# Substitutions in a minibinder against a TIGR04325 family methyltransferase

The target is a bacterial methyltransferase of the TIGR04325 family.

Target sequence: MKQKINVWEGVYNCWEEAPGDDDVFEGKVWVDKVTSRAQKALTAHRSNETVSLAALNKDYILSVAGAMLLSSIDGNLCVLDFGGGMGASYLPLISSVPDFEKVEFHIVEGKIICERGREILEDFPHLHFHEQFPKLANPVHIIHAGSSIQYVSDWKELLAEFAKYQPRLLVLEDLMAGDIPSFITTQAYYGKKIRSQFLNINELIEAVRALNYRLIYKSRYTGEILGEVGPLPMENFPPQYKLNYGSHLMFEWMGP

Starting binder sequence: GDLMIALNHIFGIVYDFAEYMSPKALIGVLNALKKIFKRYGVDDKYVDFADESIEAAKQDSFTDDDMDDILDEAYDLINEIDELYGGL

Predicted structure:
Amino acid sequence: MKQKINVWEGVYNCWEEAPGDDDVFEGKVWVDKVTSRAQKALTAHRSNETVSLAALNKDYILSVAGAMLLSSIDGNLCVLDFGGGMGASYLPLISSVPDFEKVEFHIVEGKIICERGREILEDFPHLHFHEQFPKLANPVHIIHAGSSIQYVSDWKELLAEFAKYQPRLLVLEDLMAGDIPSFITTQAYYGKKIRSQFLNINELIEAVRALNYRLIYKSRYTGEILGEVGPLPMENFPPQYKLNYGSHLMFEWMGP
Amino acid sequence: GDLMIALNHIFGIVYDFAEYMSPKALIGVLNALKKIFKRYGVDDKYVDFADESIEAAKQDSFTDDDMDDILDEAYDLINEIDELYGGL
């Protein structure tokens, strides 16, 4: 008998109240999935095949942000990708822009992902893996975070860390953010639970604005979940917590 | 070809999915498209469209209707480019 699995379950007031396993992002299932995404992107790149951003279920507005800045800056485009896995966003980006040799791409991830990513993408000298926020000689133009900030308990502090680099653009993708109260939940992942959070989108936008960034682009997330494209599978939640679609947001630095 | 890949990854995403875009973001997108047009040697009329649209987006009088009109026209022009230049 096939058991129905709720992707998200529960509404909690704080991170500590939600059940969660601490080792999911270092576990075999997670690492294998991230590896598979990187290998698929690498295969498409080596074959000179275009891989649809929707088919990769990936952070597609990063290509827009990269193209916008490459058209206006002198020199290399520097991207910092928080939670960027093994670089699945890097290969589509450099396939999408004509000046791909000008892209320096920096991934911040956990140790196991960084080690595996360096092995799989060893032939890409402009792709770099970091286990901590790096100190870089050149300015960071874009900070990208796709499907990642919902797993960080103090997301405001994380955004403040991003702002210390003063990137020209902040690109936040796959956000569980919308016209809902902020709340903490647990996400099912192959027999384990991941603490996660859904955010009131106005609270998020105001927090980023307080860091001197203004919203310049918003689209809804319509990617695939559990093999289906459509509204998020939140039938098990009270109506006030149901989010139909996630968000992709792009912010621009307001300072000098 | 490589031309249509670049155009679809930049403009196609914006046109199909944007719920909000500021005039400044539109200017950025149009500048990116203009660079692609010049790189692949498409007719100057497409660069002219981008330039005119950028100037419109800089004006304080620029409206949401102006935004929609520019995006719709860009969509039509990119389909025309696909027909004429799609092998590049």
């Amino acid at each position: 008998m096939k058991q129905k699995i709720n992707v998200w379950e529960g509404v909690y007031n704080c991170w500590e109240e939600a059940p969660g396993d601490d080792d999911v992002f270092e576990g075999k299932v997670w690492v294998d999935k991230v590896t598979s995404r990187a290998q698929k992107a690498l295969t498409a790149h080596r074959s000179n095949e275009t891989v649809s951003l929707a088919a990769l279920n990936k952070d597609y507005i990063l290509s827009v942000a990269g193209a916008m800045l490459l058209s206006s800056i002198d020199g290399n485009l520097c991207v910092l990708d928080f939670g960027g896995g093994m670089g699945a966003s890097y290969l589509p980006l450099i396939s999408s822009v004509p000046d791909f040799e000008k892209v320096e791409f920096h991934i911040v991830e956990g140790k196991i992902i960084c080690e595996r990513g360096r092995e799989i993408l060893e032939d890409f000298p402009h792709l770099h893996f970091h286990e901590q926020f790096p100190k870089l000689a050149n300015p960071v133009h874009i900070i990208h975070a796709g499907s990642s900030i919902q797993y960080v308990s103090d997301w405001k502090e994380l955004l403040a860390e991003f702002a210390k680099y003063q990137p020209r653009l902040l690109v936040l993708e796959d956000l569980m953010a919308g016209d809902i109260p902020s709340f903490i939940t647990t996400q099912a992942y192959y027999g384990k639970k991941i603490r996660s959070q859904f955010l009131n989108i106005n609270e998020l936008i105001e927090a980023v604005r307080a860091l001197n960034y203004r919203l310049i682009y918003k689209s809804r997330y319509t990617g695939e979940i559990l093999g289906e494209v459509g509204p998020l599978p939140m039938e098990n939640f009270p109506p006030q917590y149901k989010l139909n679609y996630g968000s992709h947001l792009m912010f621009e630095w307001m300072g000098p | 070809g490589d031309l249509m890949i670049a155009l679809n990854h930049i403009f196609g995403i914006v046109y199909d999915f944007a719920e909000y875009m500021s005039p400044k973001a539109l200017i950025g997108v149009l500048n990116a498209l203009k660079k692609i047009f010049k790189r692949y040697g498409v007719d100057d009329k497409y660069v002219d469209f981008a330039d005119e649209s950028i100037e419109a987006a800089k004006q304080d009088s620029f409206t949401d209707d102006d935004m929609d009109d520019i995006l719709d026209e860009a969509y039509d022009l990119i389909n025309e480019i696909d027909e004429l230049y799609g092998g590049l």

All structures and effects on binding here are computed, and none has been tested experimentally.

1. What is D2→R likely to do to binding? Enhance it, the prediction says. In the binder's first helix, D2 has no steady partner, while arginine just reaches target N48. New contacts elsewhere, including binder I13 with target L56, may contribute. This variant becomes the parent sequence, the basis for comparison.

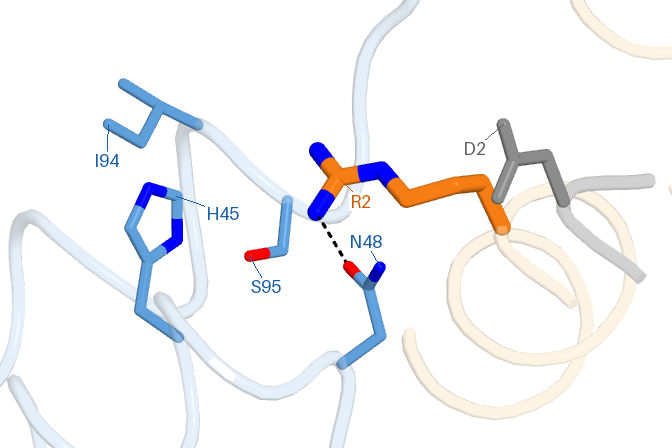
D2→R near target N48, I94 and S95, with the old side chain gray, the new one orange and target residues blue. Throughout, dashed lines are the polar contacts of just the one model drawn; the description keeps to bonds found in a majority of the models.

2. Is the binder improved by Y20→G? It appears not; predicted binding is far worse. On the binder's strand, Y20 lies against target L215, I216 and Y217. Glycine keeps the backbone hydrogen bond to target K218 but loses that packing, and its flexibility probably loosens the strand.

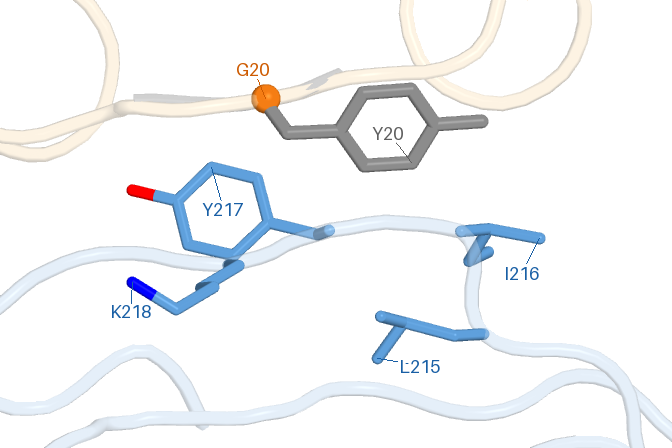
Y20→G beside target L215, I216, Y217 and K218.

3. Following V14→R, how does the binder compare with the parent sequence? It is predicted to bind worse. V14, in the first helix, meets target V64, while arginine finds no steady partner. A long, charged side chain seems ill suited to this nonpolar spot.

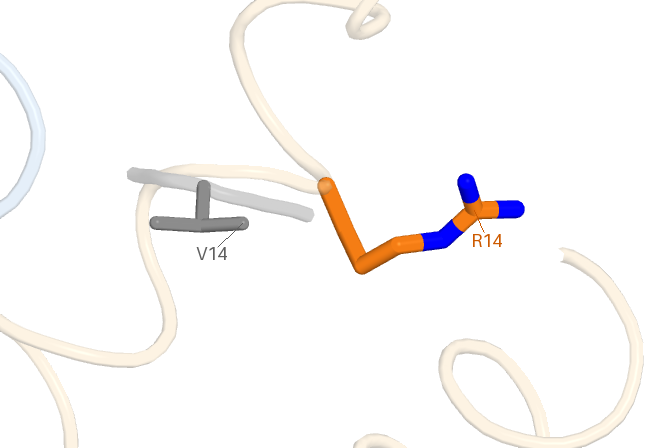
V14→R, with the old binder laid onto the new pose and no target residue close enough to draw.

4. Is the N8→L/E19→Y version a better binder? No, it is predicted to be far poorer. In the parent sequence, first-helix N8 grazes target L53 and L56, and strand residue E19 forms a salt bridge with target K218. Losing that charge may matter, but the variant cannot be placed reliably, so its contacts offer no explanation.

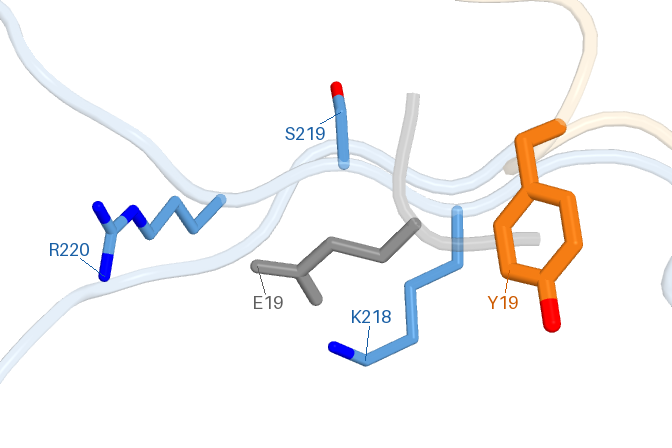
E19→Y near target K218, S219 and R220, with the variant laid onto the earlier design's pose.

5. Should we expect I10→S/Y20→L to boost binding? No, expect a steep decline. In the first helix, I10 rests on target A67, whereas serine meets target Y60. On the strand, leucine retains target L215 and I216 but loses Y217. Contacts with target V64 and M68 also disappear. Poorer nonpolar packing is a plausible cause, though neither substitution can be singled out.

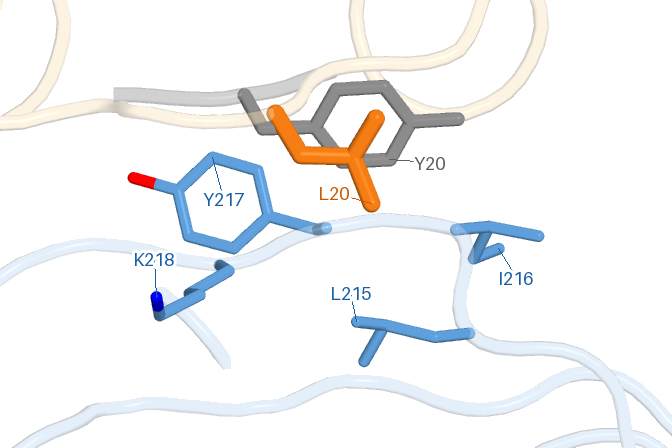
Y20→L beside target L215, I216, Y217 and K218.

6. Would F17→H hurt the binder's grip? No, predicted binding holds steady. At the end of the first helix, histidine keeps phenylalanine's contact with target N57 and gives up L53. A smaller, more polar ring seems tolerated, but without a gain it is not carried forward.

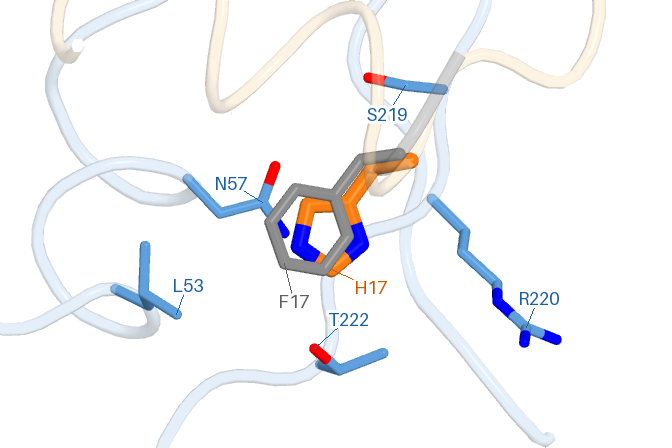
F17→H near target L53, N57 and R220.

7. What is D16→N likely to do to binding? The prediction is an improvement. D16, in the first helix, only brushes target L53, while asparagine settles against it. Removing the charge plausibly eases the approach to a nonpolar side chain. Binder I13 also gains target I61, although binder V14 loses target V64. N16 joins the parent sequence.

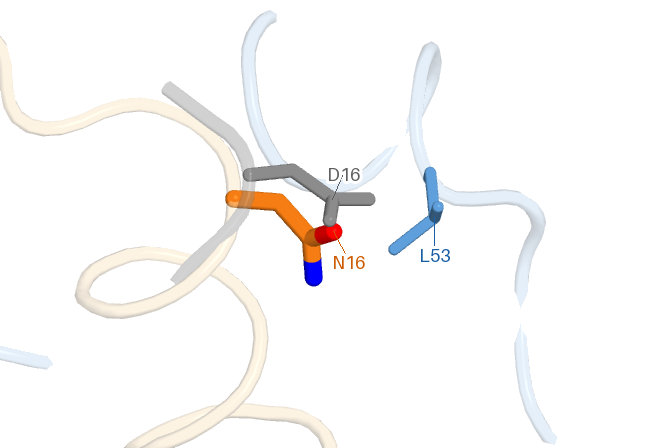
D16→N beside target L53.

8. Is the binder improved by N8→E/E52→R? It appears not; predicted binding is about the same. Like asparagine, glutamate at position 8 merely skims target T50 and L56. Position 52, in the third helix, has no steady target contact with either charge. Neither substitution is kept.

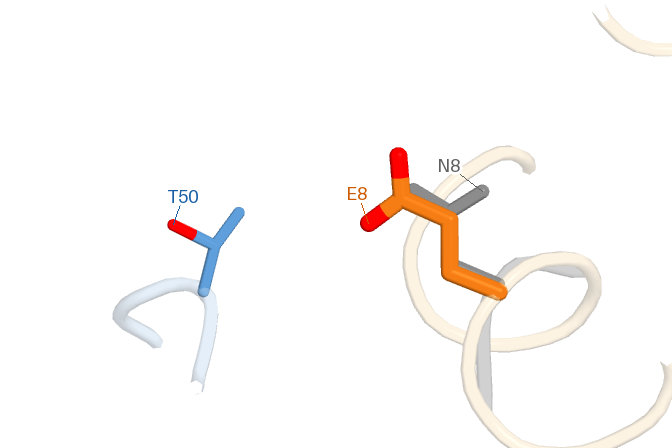
N8→E beside target T50.

9. After I5→Q, how does the binder compare with the parent sequence? It is expected to bind comparably. I5, in the first helix, leans on target loop residue N48, while glutamine lightly touches target N48 and S95. Close packing there seems dispensable, but I5 stays.

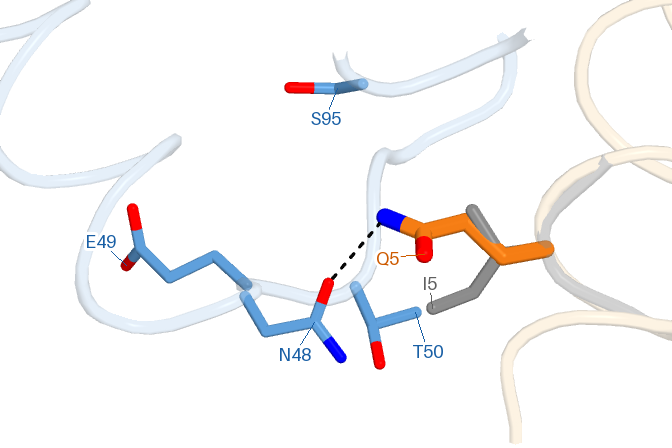
I5→Q near target N48, E49, T50 and S95.

10. Does K35→F make a better binder? No, a far poorer one is predicted. From the second helix, K35 forms a salt bridge with target D99, hydrogen bonds to the backbone of target L70 and touches S71. Phenylalanine can make neither polar interaction and meets target P98 instead, and the binder shifts. Lysine probably helps fix the binder's position.

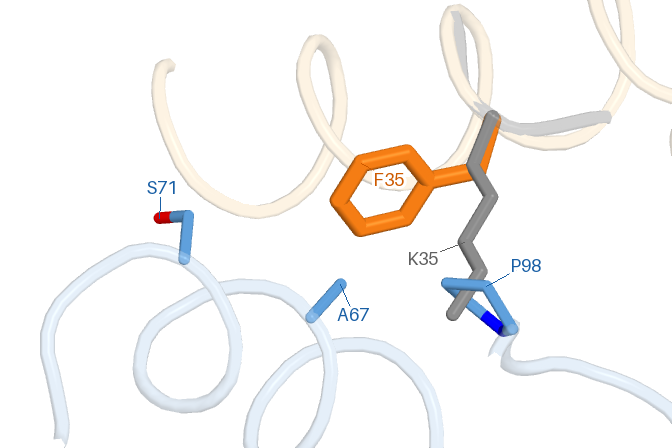
K35→F near target A67, S71 and P98, with the old binder laid onto the new pose.

11. Should we expect a boost from H9→R/E19→Q? No, expect a decline. In the first helix, arginine trades histidine's hydrogen bond to target S96 for one to the backbone of target E49. On the strand, glutamine keeps the backbone pairing but replaces salt bridges to target K218 and R220 with hydrogen bonds. Either exchange could be responsible.

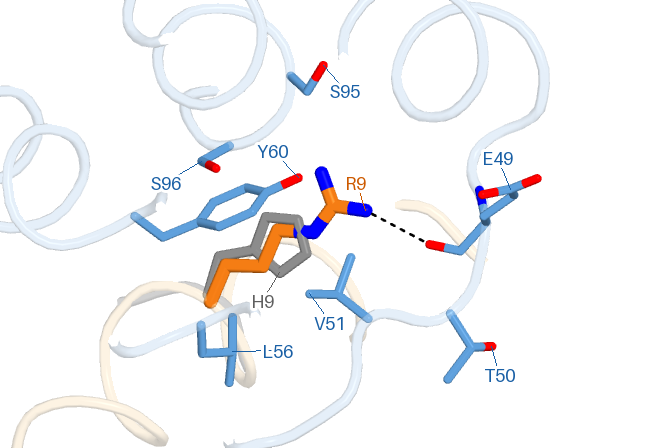
H9→R near target E49, L56, Y60 and S96.

12. Would I5→T hurt the binder's grip? Yes, predicted binding weakens greatly. Threonine leaves isoleucine's partner, target N48, to contact target V51 and S95 and hydrogen bond to the V51 backbone. Binder G1 and N8 also gain hydrogen bonds to that loop. Since glutamine is tolerated here, these contacts do not readily explain the drop.

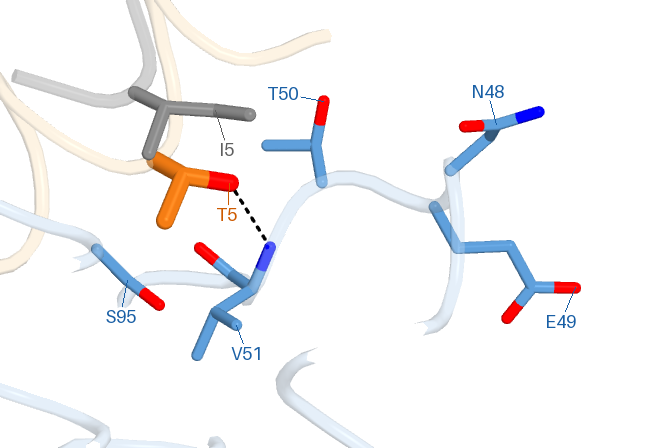
I5→T near target N48, V51 and S95.

13. What is I13→T/R39→H likely to do to binding? It is predicted to enhance it. In the first helix, threonine keeps isoleucine's contacts with target Y60 and V64, trades L56 and I61 for D59, and hydrogen bonds to the Y60 backbone. In the second helix, histidine stays against target P98 but loses arginine's salt bridge to target D99. The new hydrogen bond may help, though neither substitution is tested alone. Both enter the parent sequence.

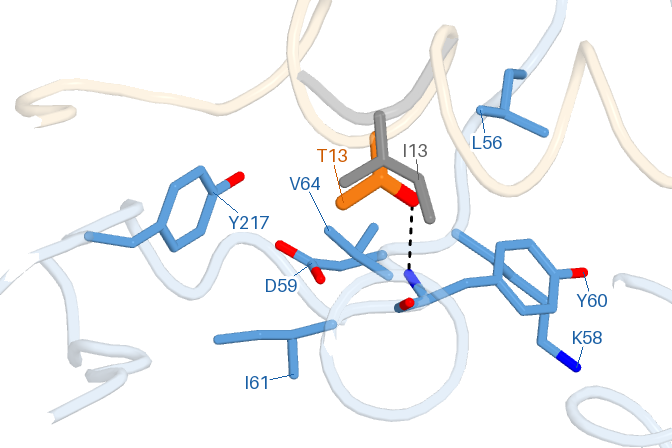
I13→T near target L56, D59, Y60, I61 and V64.

14. Is the binder improved by A32→I? It appears not; predicted binding falls sharply. A32, in the second helix, sits against target A67. Isoleucine also reaches target M68, but binder V29 loses that same partner and binder K35 loses target S71. The extra bulk probably pushes the facing helices apart.

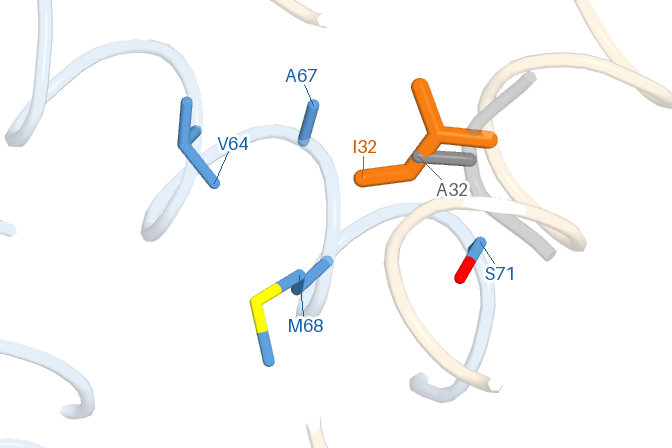
A32→I near target V64, A67, M68 and S71.

15. Following A32→S, how does the binder compare with the parent sequence? Modelled binding is comparable. Serine meets target A67 just as alanine does, suggesting that size matters more here than polarity. A32 stays.

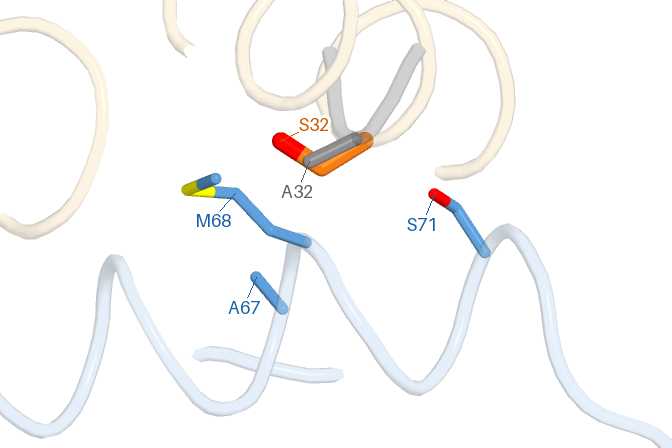
A32→S near target A67, M68 and S71.

16. Is the N31→L version the better binder? No, the two are predicted to be on par. Both side chains only graze target S71 from the second helix, so leucine apparently has little to bury itself against. N31 is retained.

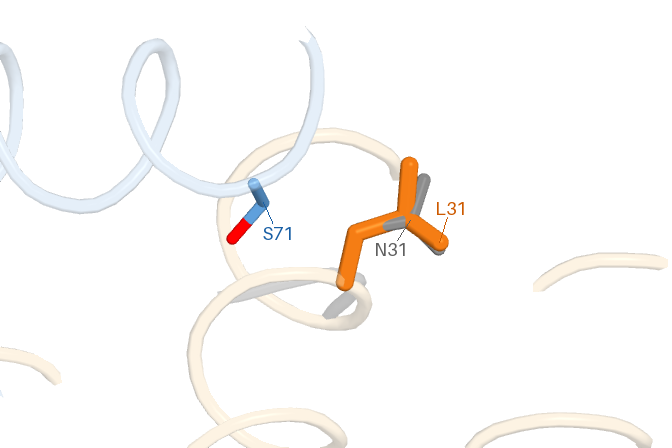
N31→L beside target S71.

17. Should we expect Y20→R/S22→R to boost binding? No, expect little change. R20 keeps the backbone bond to target K218 but loses tyrosine's packing. In the adjoining loop, R22 preserves serine's contacts with target I216, adds a hydrogen bond to the backbone of target L215 and lies against target R214 despite their like charges. These gains may offset the loss, and the parent sequence is unchanged.

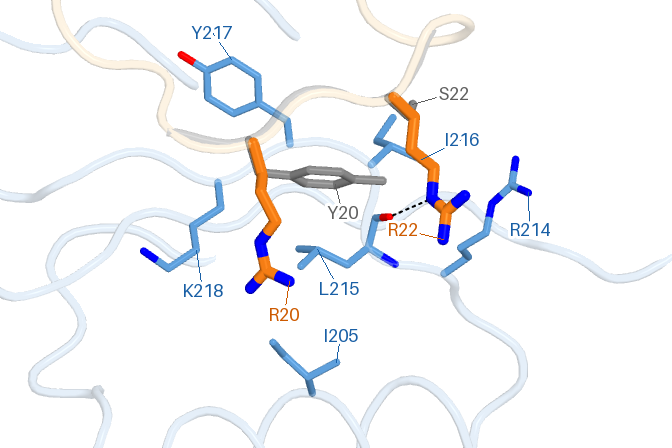
Y20→R/S22→R beside target R214, L215, I216, Y217 and K218.

The best design is that of step 13. It carries D2→R/I13→T/D16→N/R39→H and is predicted to bind far better than the starting binder.

Final sequence: GRLMIALNHIFGTVYNFAEYMSPKALIGVLNALKKIFKHYGVDDKYVDFADESIEAAKQDSFTDDDMDDILDEAYDLINEIDELYGGL

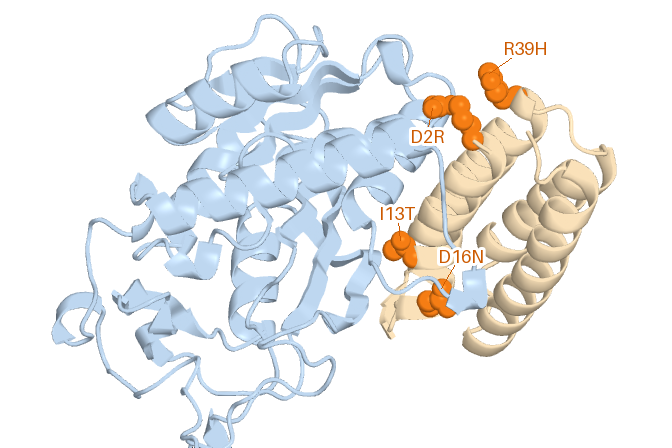
The final complex, with the target pale blue, the binder pale orange and side chains that differ from the start as orange spheres.

What, then, does this target want from a binder? The predictions favor a short strand and loop paired with the backbone of target I216 and K218. Binder E19 supplies a negative charge beside target K218, though it is never varied alone. Binder Y20 covers target L215 to Y217; glycine there is best avoided, while arginine is tolerated in the company of R22.

Against the target helix around V64 and A67, the predictions favor nonpolar side chains at binder position 14 and probably 10, and a small one at 32. Lysine at binder position 35 suits target D99 and the L70 backbone. Near target L53, binder position 16 does better with a neutral amide than an acid. Arginine is preferred to aspartate at binder position 2, and T13 with H39 is favored as a pair.

Binder positions 17 and 31, and 8 and 52 together, accept the substitutions in steps 6, 16 and 8 without a gain. The predictions argue against threonine at 5, arginine at 14, bulk at 32 and phenylalanine at 35, even when new contacts appear.